Mutating a minibinder against a nicotinamide-nucleotide amidohydrolase family protein

The target is a protein of the nicotinamide-nucleotide amidohydrolase family from Chitinophagaceae, or possibly one domain of it. Its binding site is a patch of helices and adjoining loops, with both hydrophobic and charged side chains on its surface. The structures and binding changes described here are all computational predictions, not observations.

Target sequence: MLFENKANTIRALLAARHETIAVAESVTAGYVQAILSSAEEASFFFQGGITTYNLGQKCKHLHIDPIEAEFSNCVSAKVALQMSIGVQKLFMSDYGIAITGYAAPLPEKGIHDIFAYVAATYKGEVLTLEKINSSAGAAPAVQVDYAEQVLRILEGCLERS

Starting sequence of the 63-residue binder: MKRRLDEDDEDEEEEVEVLKEALAEKGYKVSSEVLKKLYKYLYIADFSNDEIIELIVLQRNLR

Folding the sequences together gives this model.
């Protein structure tokens, strides 16, 4: 029941429009999907989601650019955008939302502070592309913090639409 | 299906060069080093060379 109130707020916004959403995750490993599924009658608005945990799976299921993914270690605004568009198509939803990022430093690739990219799309059009940070410490706490920020970004997008 | 999982490094290098030449014919110059890194991930995800080319062309033709 983590963030259940936010999930029900998102439900209300999507139900008012009779529209649906799908979710693509990497670093958050299903936390966003789990939270959205906790809303009342979630099957009404939540078409589903996918966690794609490496370049091959992102390419296979979400059709991201493999060259961009290789150069960015799958962590860029372009990859997040392609993931959001890809999951929209995969689940035939009106909205997509996606996150890719780091839950722990990766010093061998110059990543000393963790961050993630979040993208939201509507019928193939970009609603937002955002870089987010976390100082929550251990990876499970980072995943929860990222998931909360994704929900806040999504709510903002739905309120502005 | 375990196709391509049984290939050795020599077969992988040969397949990478085939892919590189095919991409060059379509106007996409990608180094063997980059393709070798991609190939390992895409091979495990059961991509064919044609599917790899198709994906790259698709994503690179978006403007």
């Amino acid at each position: 029941m983590l963030f259940e109130n936010k999930a029900n707020t998102i439900r209300a916004l999507l139900a008012a429009r009779h529209e649906t959403i799908a979710v693509a995750e990497s670093v958050t490993a299903g936390y966003v999907q789990a939270i959205l599924s906790s809303a009342e009658e979630a099957s009404f608005f939540f078409q589903g989601g996918i966690t794609t945990y490496n370049l091959g799976q992102k390419c296979k299921h979400l059709h991201i650019d493999p060259i961009e993914a290789e150069f960015s270690n799958c962590v860029s605004a372009k990859v997040a955008l392609q993931m959001s568009i890809g999951v929209q198509k995969l689940f035939m939803s009106d909205y997509g939302i996606a996150i890719t990022g780091y839950a722990a430093p990766l010093p061998e690739k110059g990543i000393h502070d963790i961050f993630a990219y979040v993208a939201a799309t509507y019928k193939g059009e970009v609603l937002t592309l955002e870089k987010i940070n976390s100082s929550a410490g251990a990876a499970p706490a980072v995943q929860v913090d990222y998931a909360e920020q994704v929900l806040r970004i999504l709510e903002g997008c739905l309120e502005r639409s | 299906m375990k196709r391509r999982l049984d290939e050795d490094d020599e077969d992988e290098e040969e397949e990478v060069e085939v892919l590189k030449e095919a991409l060059a014919e379509k106007g996409y110059k990608v180094s063997s080093e980059v393709l070798k890194k991609l190939y390992k991930y895409l091979y495990i995800a059961d991509f064919s060379n044609d599917e790899i080319i198709e994906l790259i062309v698709l994503q690179r033709n978006l403007r």

The binder meets the site mainly through its second helix, its third helix and the loop between them. Mutations are always in the binder, and each variant is built on and compared with the incumbent, the best design so far.

With phenylalanine in place of Leu55, the change is predicted to hurt binding badly. From the third helix, this leucine packs against the target's Cys59, His63 and Pro66, whereas the variant has no reliable bound arrangement. A rigid aromatic ring probably cannot use the space that suits a branched leucine.

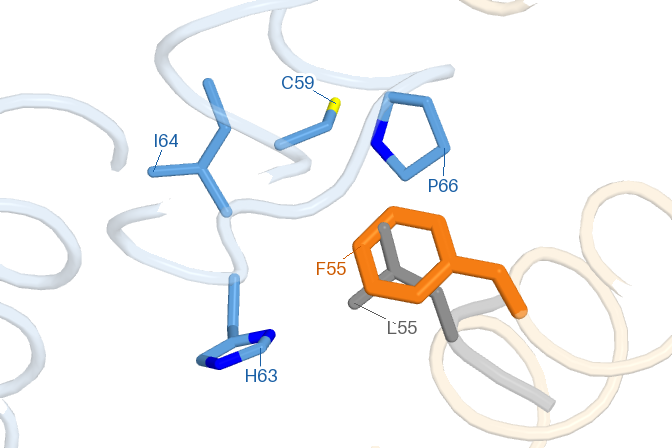
Phenylalanine in place of binder Leu55 near target Cys59, His63, Ile64 and Pro66, with the old side chain gray, the new one orange and the target's residues blue. Dashes in these pictures mark polar contacts in a single prediction; the discussion ignores those that don't recur across predictions.

For tyrosine in place of Phe47, the predicted call is that binding is sharply down. This loop phenylalanine rests on the target's Cys59 and Lys60, and with tyrosine the binder cannot be placed with confidence. The only addition is a hydroxyl, which may lack room or a hydrogen-bonding partner.

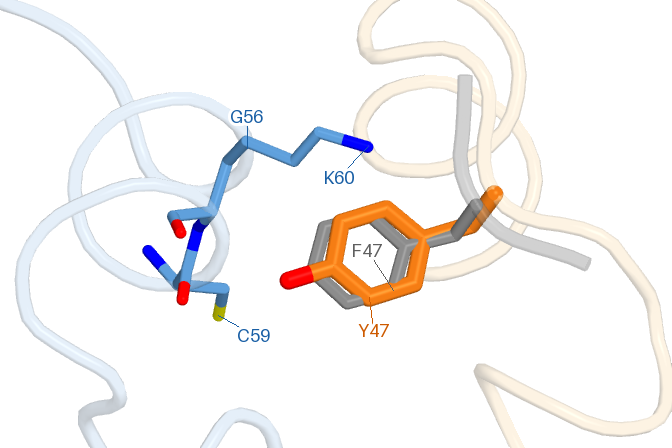
Tyrosine in place of binder Phe47, near target Gly56, Cys59 and Lys60.

The expected consequence of alanine in place of Val34 is preserved binding. The valine, in the second helix, packs on the target's Phe71, while alanine only grazes the target's Glu70. Elsewhere, binder Leu42 gains target Pro66 and binder Gln59 loses target Ile64. The Phe71 contact seems dispensable, and the starting design remains the incumbent.

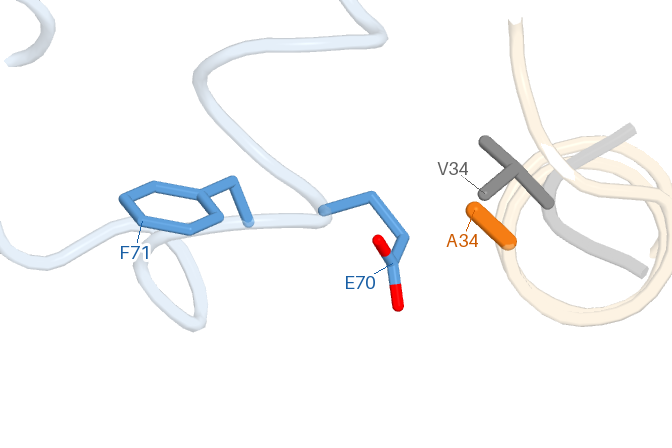
Alanine in place of binder Val34, near target Glu70 and Phe71.

Histidine in place of Gln59 yields a binder predicted to grip the target far more firmly than the incumbent does. The glutamine, in the third helix, hydrogen-bonds to the target's Gln82 and His63 backbone, and packs on its Ile64 and Asp65. Histidine keeps that packing and the backbone bond, adds a bond to the Asp65 backbone, and now packs against Gln82 instead of bonding to it. Its flat ring, able to donate and accept hydrogen bonds, appears well matched to this target loop. This variant becomes the incumbent.

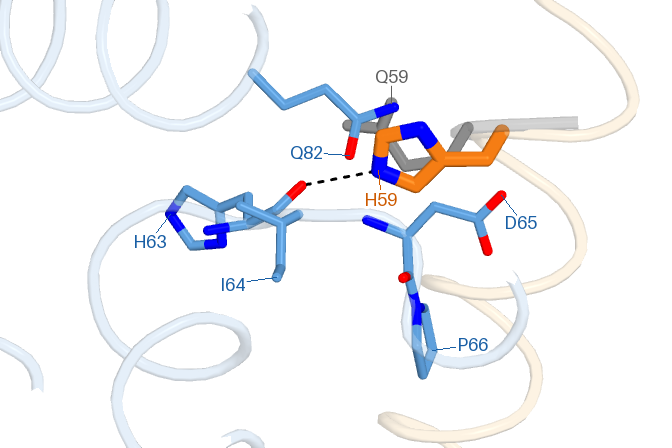
Histidine in place of binder Gln59, near target His63, Ile64, Asp65, Pro66 and Gln82.

Combining arginine in place of Leu38 with phenylalanine in place of Leu55 is predicted to hurt binding severely. Leu38, in the second helix, lies on the target's own Leu55, Pro66 and Glu70, so both binder leucines share Pro66. With both replaced, no dependable complex emerges. The phenylalanine was already damaging alone, so this says little about the arginine.

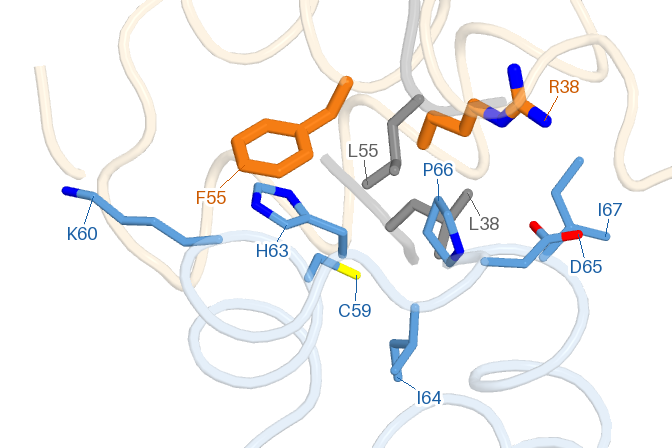
Arginine in place of binder Leu38 and phenylalanine in place of binder Leu55, near target Cys59, Lys60 and His63 through Ile67.

For leucine in place of Ala45 together with phenylalanine in place of Ile56, computed binding is far down. Ala45, at the end of the second helix, sits against the target's Gly56 and makes a backbone hydrogen bond to its Lys60. Ile56, in the third helix, covers the target's Pro66 and Ile67. The variant has no trustworthy docked position. Both mutations add bulk, so crowding is plausible, but the blame cannot be divided.

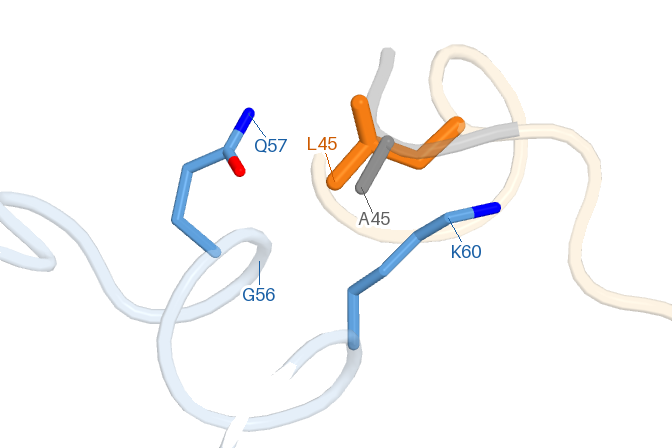
Leucine in place of binder Ala45, near target Gly56, Gln57 and Lys60.

The modelled consequence of leucine in place of Tyr41 is weakened binding. From the second helix, tyrosine spans the target's Asn54 and Leu55, while leucine reaches only Leu55. Binder Leu38 picks up target Ile67, evidently without making up the difference. The ring's longer reach seems useful here.

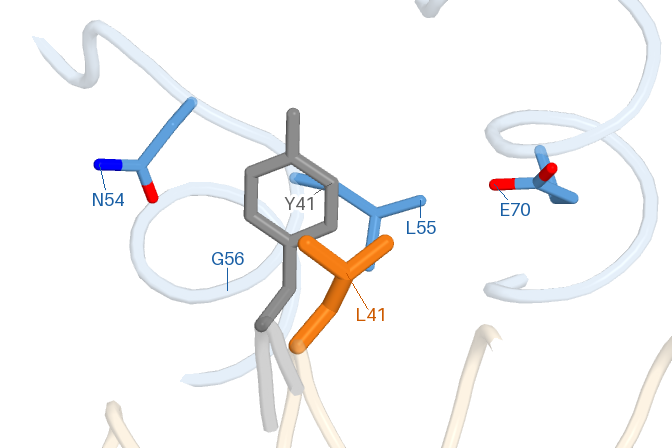
Leucine in place of binder Tyr41, near target Asn54, Leu55, Gly56 and Glu70.

Glycine in place of Ala22, with asparagine in place of Lys37, yields a binder expected to grip more firmly than the incumbent. Position 22, in the first helix, has no consistent target contact before or after. Lys37, in the second helix, packs on the target's Glu70 without forming a salt bridge, and asparagine keeps the packing while adding a hydrogen bond. That bond is a plausible source of the gain, though neither mutation is tested alone. Both are carried forward in the new incumbent.

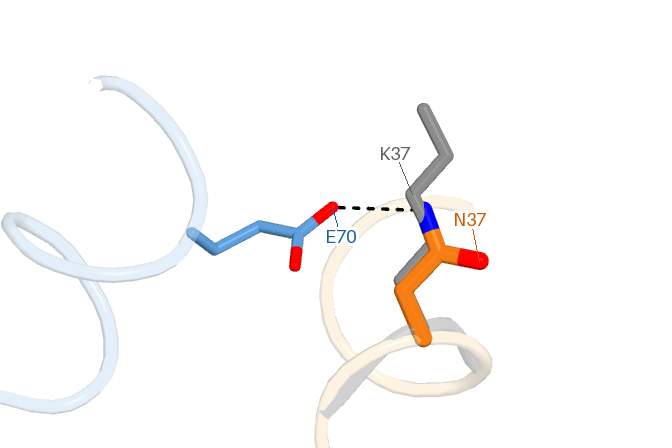
Asparagine in place of binder Lys37, beside target Glu70.

With glutamate in place of Asp50, the change is predicted to be neutral for binding. Neither side chain at this third-helix position makes lasting contact with the target, and the charge is the same. The incumbent stays.

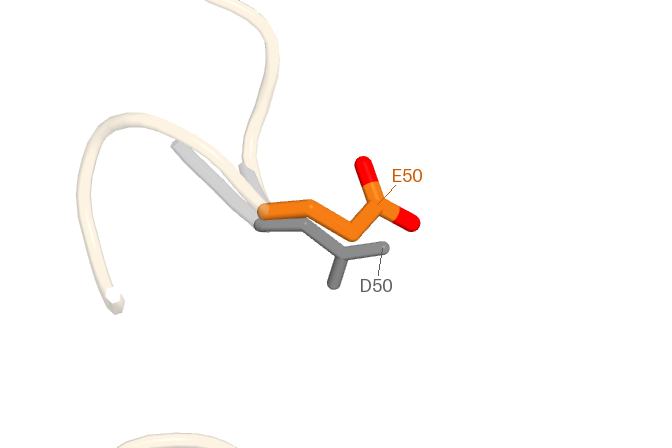
Glutamate in place of binder Asp50, with no target residue close enough to be drawn.

For arginine in place of Leu38 plus phenylalanine in place of Tyr41, the predicted call is that binding is steeply down. The original residues both pack on the target's Leu55, and the variant finds no convincing way to sit on the site. Putting a charge into hydrophobic packing is a likely cost, and both variants with Arg38 fare poorly. Still, arginine never appears alone, and losing the tyrosine hydroxyl may also matter.

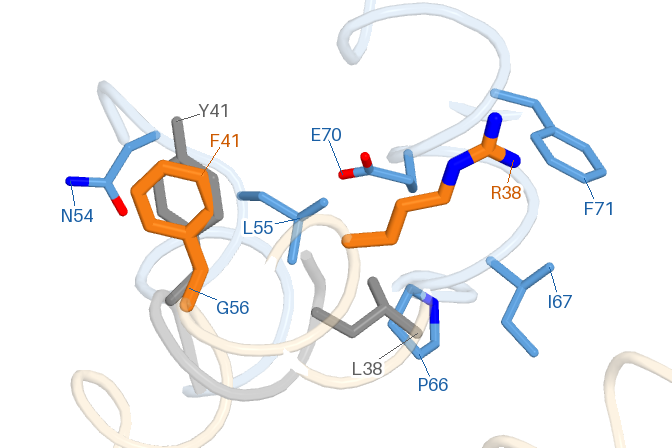
Arginine in place of binder Leu38 and phenylalanine in place of binder Tyr41, near target Asn54, Leu55, Gly56, Pro66, Ile67, Glu70 and Phe71.

The computed consequence of tryptophan in place of Leu42 is greatly weakened binding. This second-helix leucine packs on the target's Leu55 and Cys59, whereas tryptophan holds no stable contact. A salt bridge appears between binder Glu51 and target Lys60 but does not compensate. The indole is probably too large to settle where leucine sits.

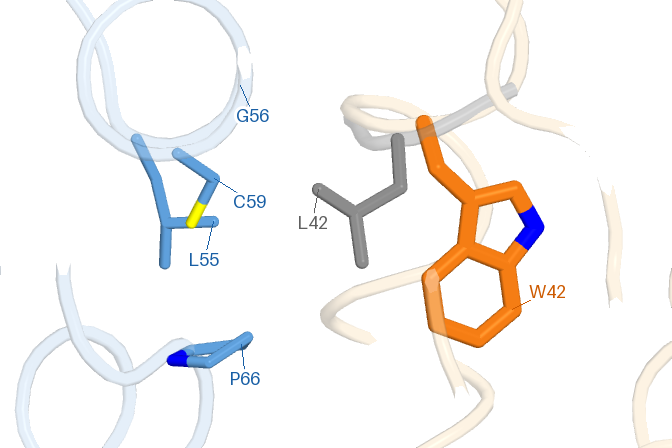
Tryptophan in place of binder Leu42, near target Leu55, Gly56, Cys59 and Pro66.

Methionine in place of Val34 yields a binder predicted to grip about as firmly as the incumbent. It keeps valine's contact with the target's Phe71 and extends to Ile67 and Glu70. Since neither shortening nor lengthening this side chain matters much, the position looks permissive, and extra contacts need not bring a gain. Valine stays.

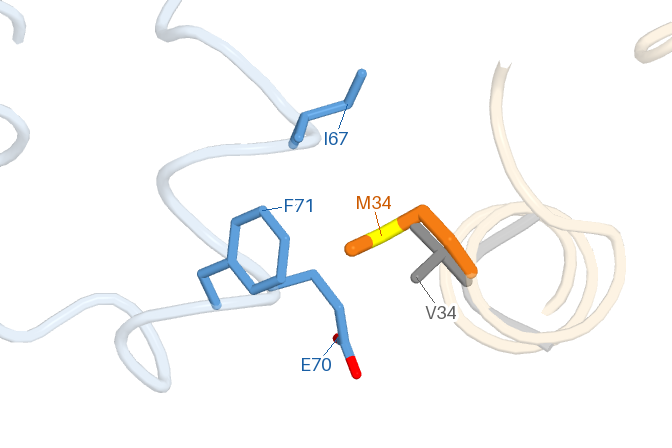
Methionine in place of binder Val34, near target Ile67, Glu70 and Phe71.

With serine in place of Ala45, the change is expected to hurt binding greatly. Serine still packs on the target's Gly56 and gains a hydrogen bond to its Gln57, but the backbone bond to target Lys60 disappears. Even an added hydroxyl may be enough to shift this closely fitted helix end.

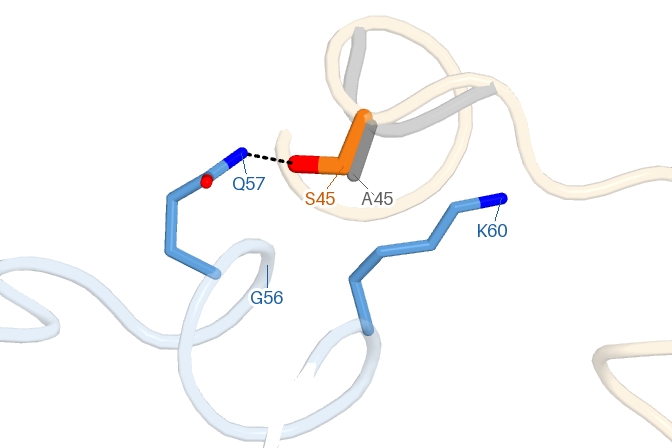
Serine in place of binder Ala45, near target Gly56, Gln57 and Lys60.

For methionine in place of Leu38 along with tyrosine in place of Arg60, modelled binding is far down. Methionine keeps leucine's contacts and adds the target's Ile67. Arg60, in the third helix, forms a salt bridge with the target's Asp65, whereas uncharged tyrosine has no persistent contact. Binder His59 also loses its packing on target Gln82. The broken salt bridge is the natural suspect, though this pair alone cannot establish that.

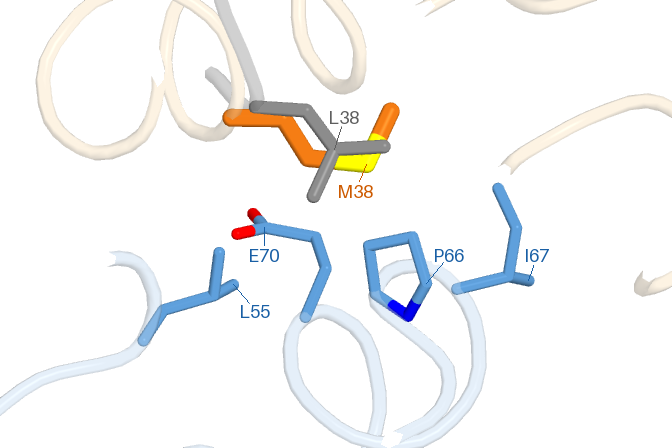
Methionine in place of binder Leu38, near target Leu55, Pro66, Ile67 and Glu70.

The predicted consequence of asparagine in place of His59 is weakened binding. Asparagine packs on the target's Asp65 and hydrogen-bonds to its Gln82, but gives up histidine's bonds to the His63 and Asp65 backbone and its packing on Ile64 and Gln82. Binder Arg60 also comes close to the like-charged target Lys78. Of the residues tried here, histidine engages the loop backbone most fully, which may explain its advantage.

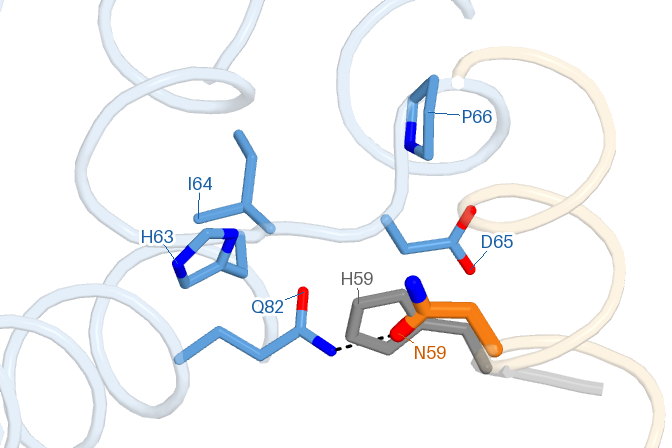
Asparagine in place of binder His59, near target His63, Ile64, Asp65, Pro66 and Gln82.

Glutamine in place of Ala45 yields a binder computed to grip far less firmly than the incumbent. It keeps alanine's contacts and, like serine, bonds to the target's Gln57. However, binder Asp46 loses its backbone bond to target Lys60, and binder Tyr41 loses target Asn54. Together with serine, this suggests that outgrowing alanine disturbs the local fit more than a new hydrogen bond can repay.

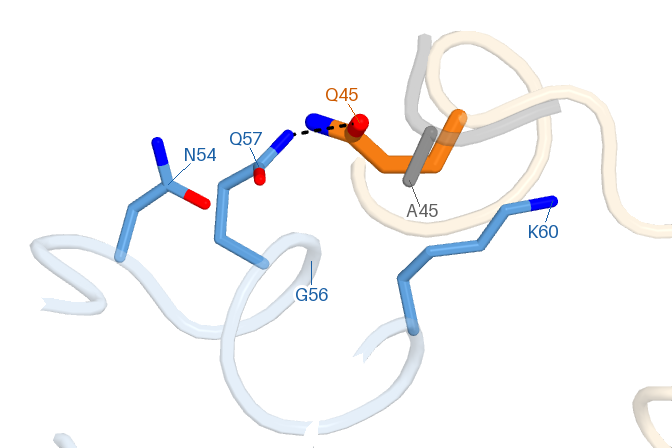
Glutamine in place of binder Ala45, near target Asn54, Gly56, Gln57 and Lys60.

With tryptophan in place of Ile56, the change is predicted to hurt binding heavily. Isoleucine covers the target's Pro66 and Ile67, while tryptophan keeps only Ile67. Binder Val30 loses its own contact with Ile67, although binder His59 gains a bond to the target's Ile64 backbone. A bulky ring probably disrupts this packing, which would also fit the earlier pair containing phenylalanine here.

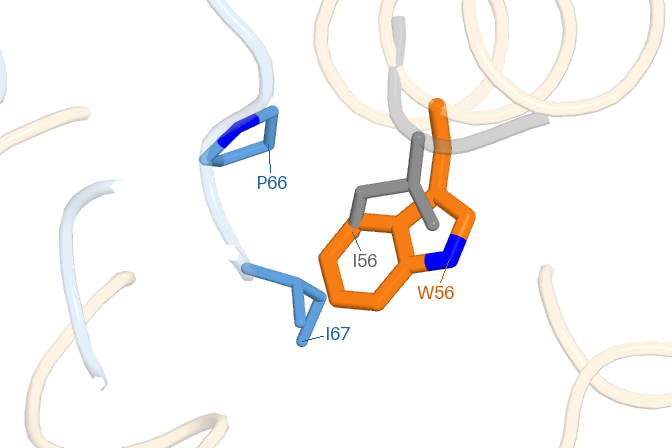
Tryptophan in place of binder Ile56, near target Pro66 and Ile67.

For methionine in place of Leu38 on its own, the predicted call is that binding is flat. Methionine keeps the target's Leu55 and Pro66 and trades Glu70 for Ile67, so a flexible hydrophobic chain seems an adequate substitute. This points to tyrosine in place of Arg60 as the main cause of the earlier pair's loss. Leucine stays.

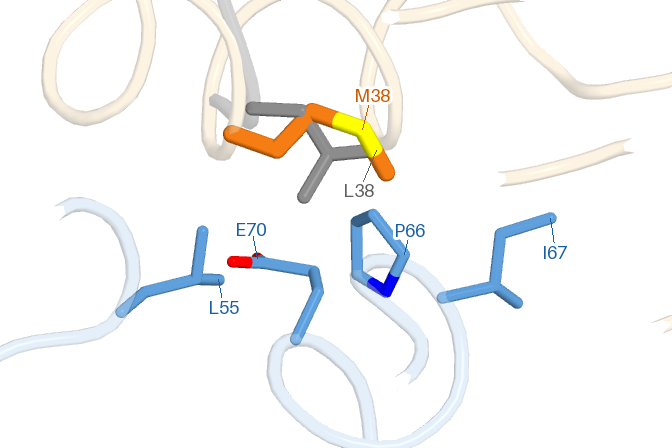
Methionine in place of binder Leu38, near target Leu55, Pro66, Ile67 and Glu70.

The best design overall carries glycine in place of Ala22, asparagine in place of Lys37 and histidine in place of Gln59. It is predicted to bind far better than the starting design, and its interface is modelled with confidence.

Final sequence: MKRRLDEDDEDEEEEVEVLKEGLAEKGYKVSSEVLKNLYKYLYIADFSNDEIIELIVLHRNLR

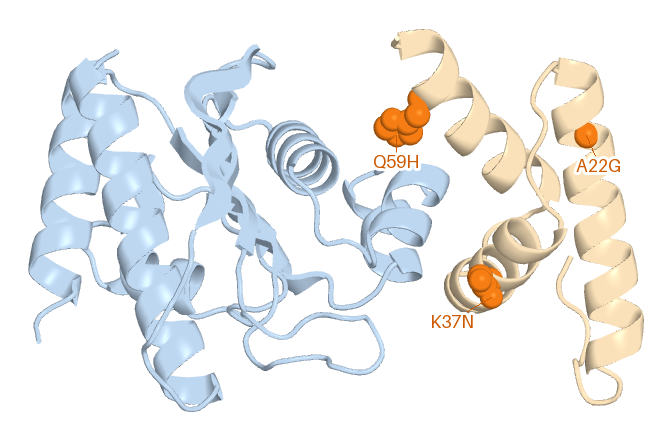
The final complex, with the target pale blue, the binder pale orange and the side chains that differ from the start shown as orange spheres.

Against this target, the predictions favor a closely fitted hydrophobic core over its Leu55, Cys59, Pro66 and Ile67. On the binder, that means leucine at 42 and 55, isoleucine at 56, leucine or methionine at 38, and phenylalanine at 47. Tyr41 extends the cover to target Asn54. Binder position 45 is best left as alanine against target Gly56, preserving the backbone bonds from positions 45 and 46 to target Lys60.

Around that core, the predictions favor binder His59 bonding to the target's loop backbone, binder Arg60 pairing with target Asp65, and binder Asn37 at target Glu70, with the caveat that asparagine is only tested alongside Gly22. Binder positions 34 and 50 tolerate the changes tried. The predictions disfavor large aromatics at binder positions 42, 55 and 56, a hydroxyl on the ring at 47, leucine at 41, larger side chains at 45, loss of the salt bridge at 60 and, less certainly, arginine at 38.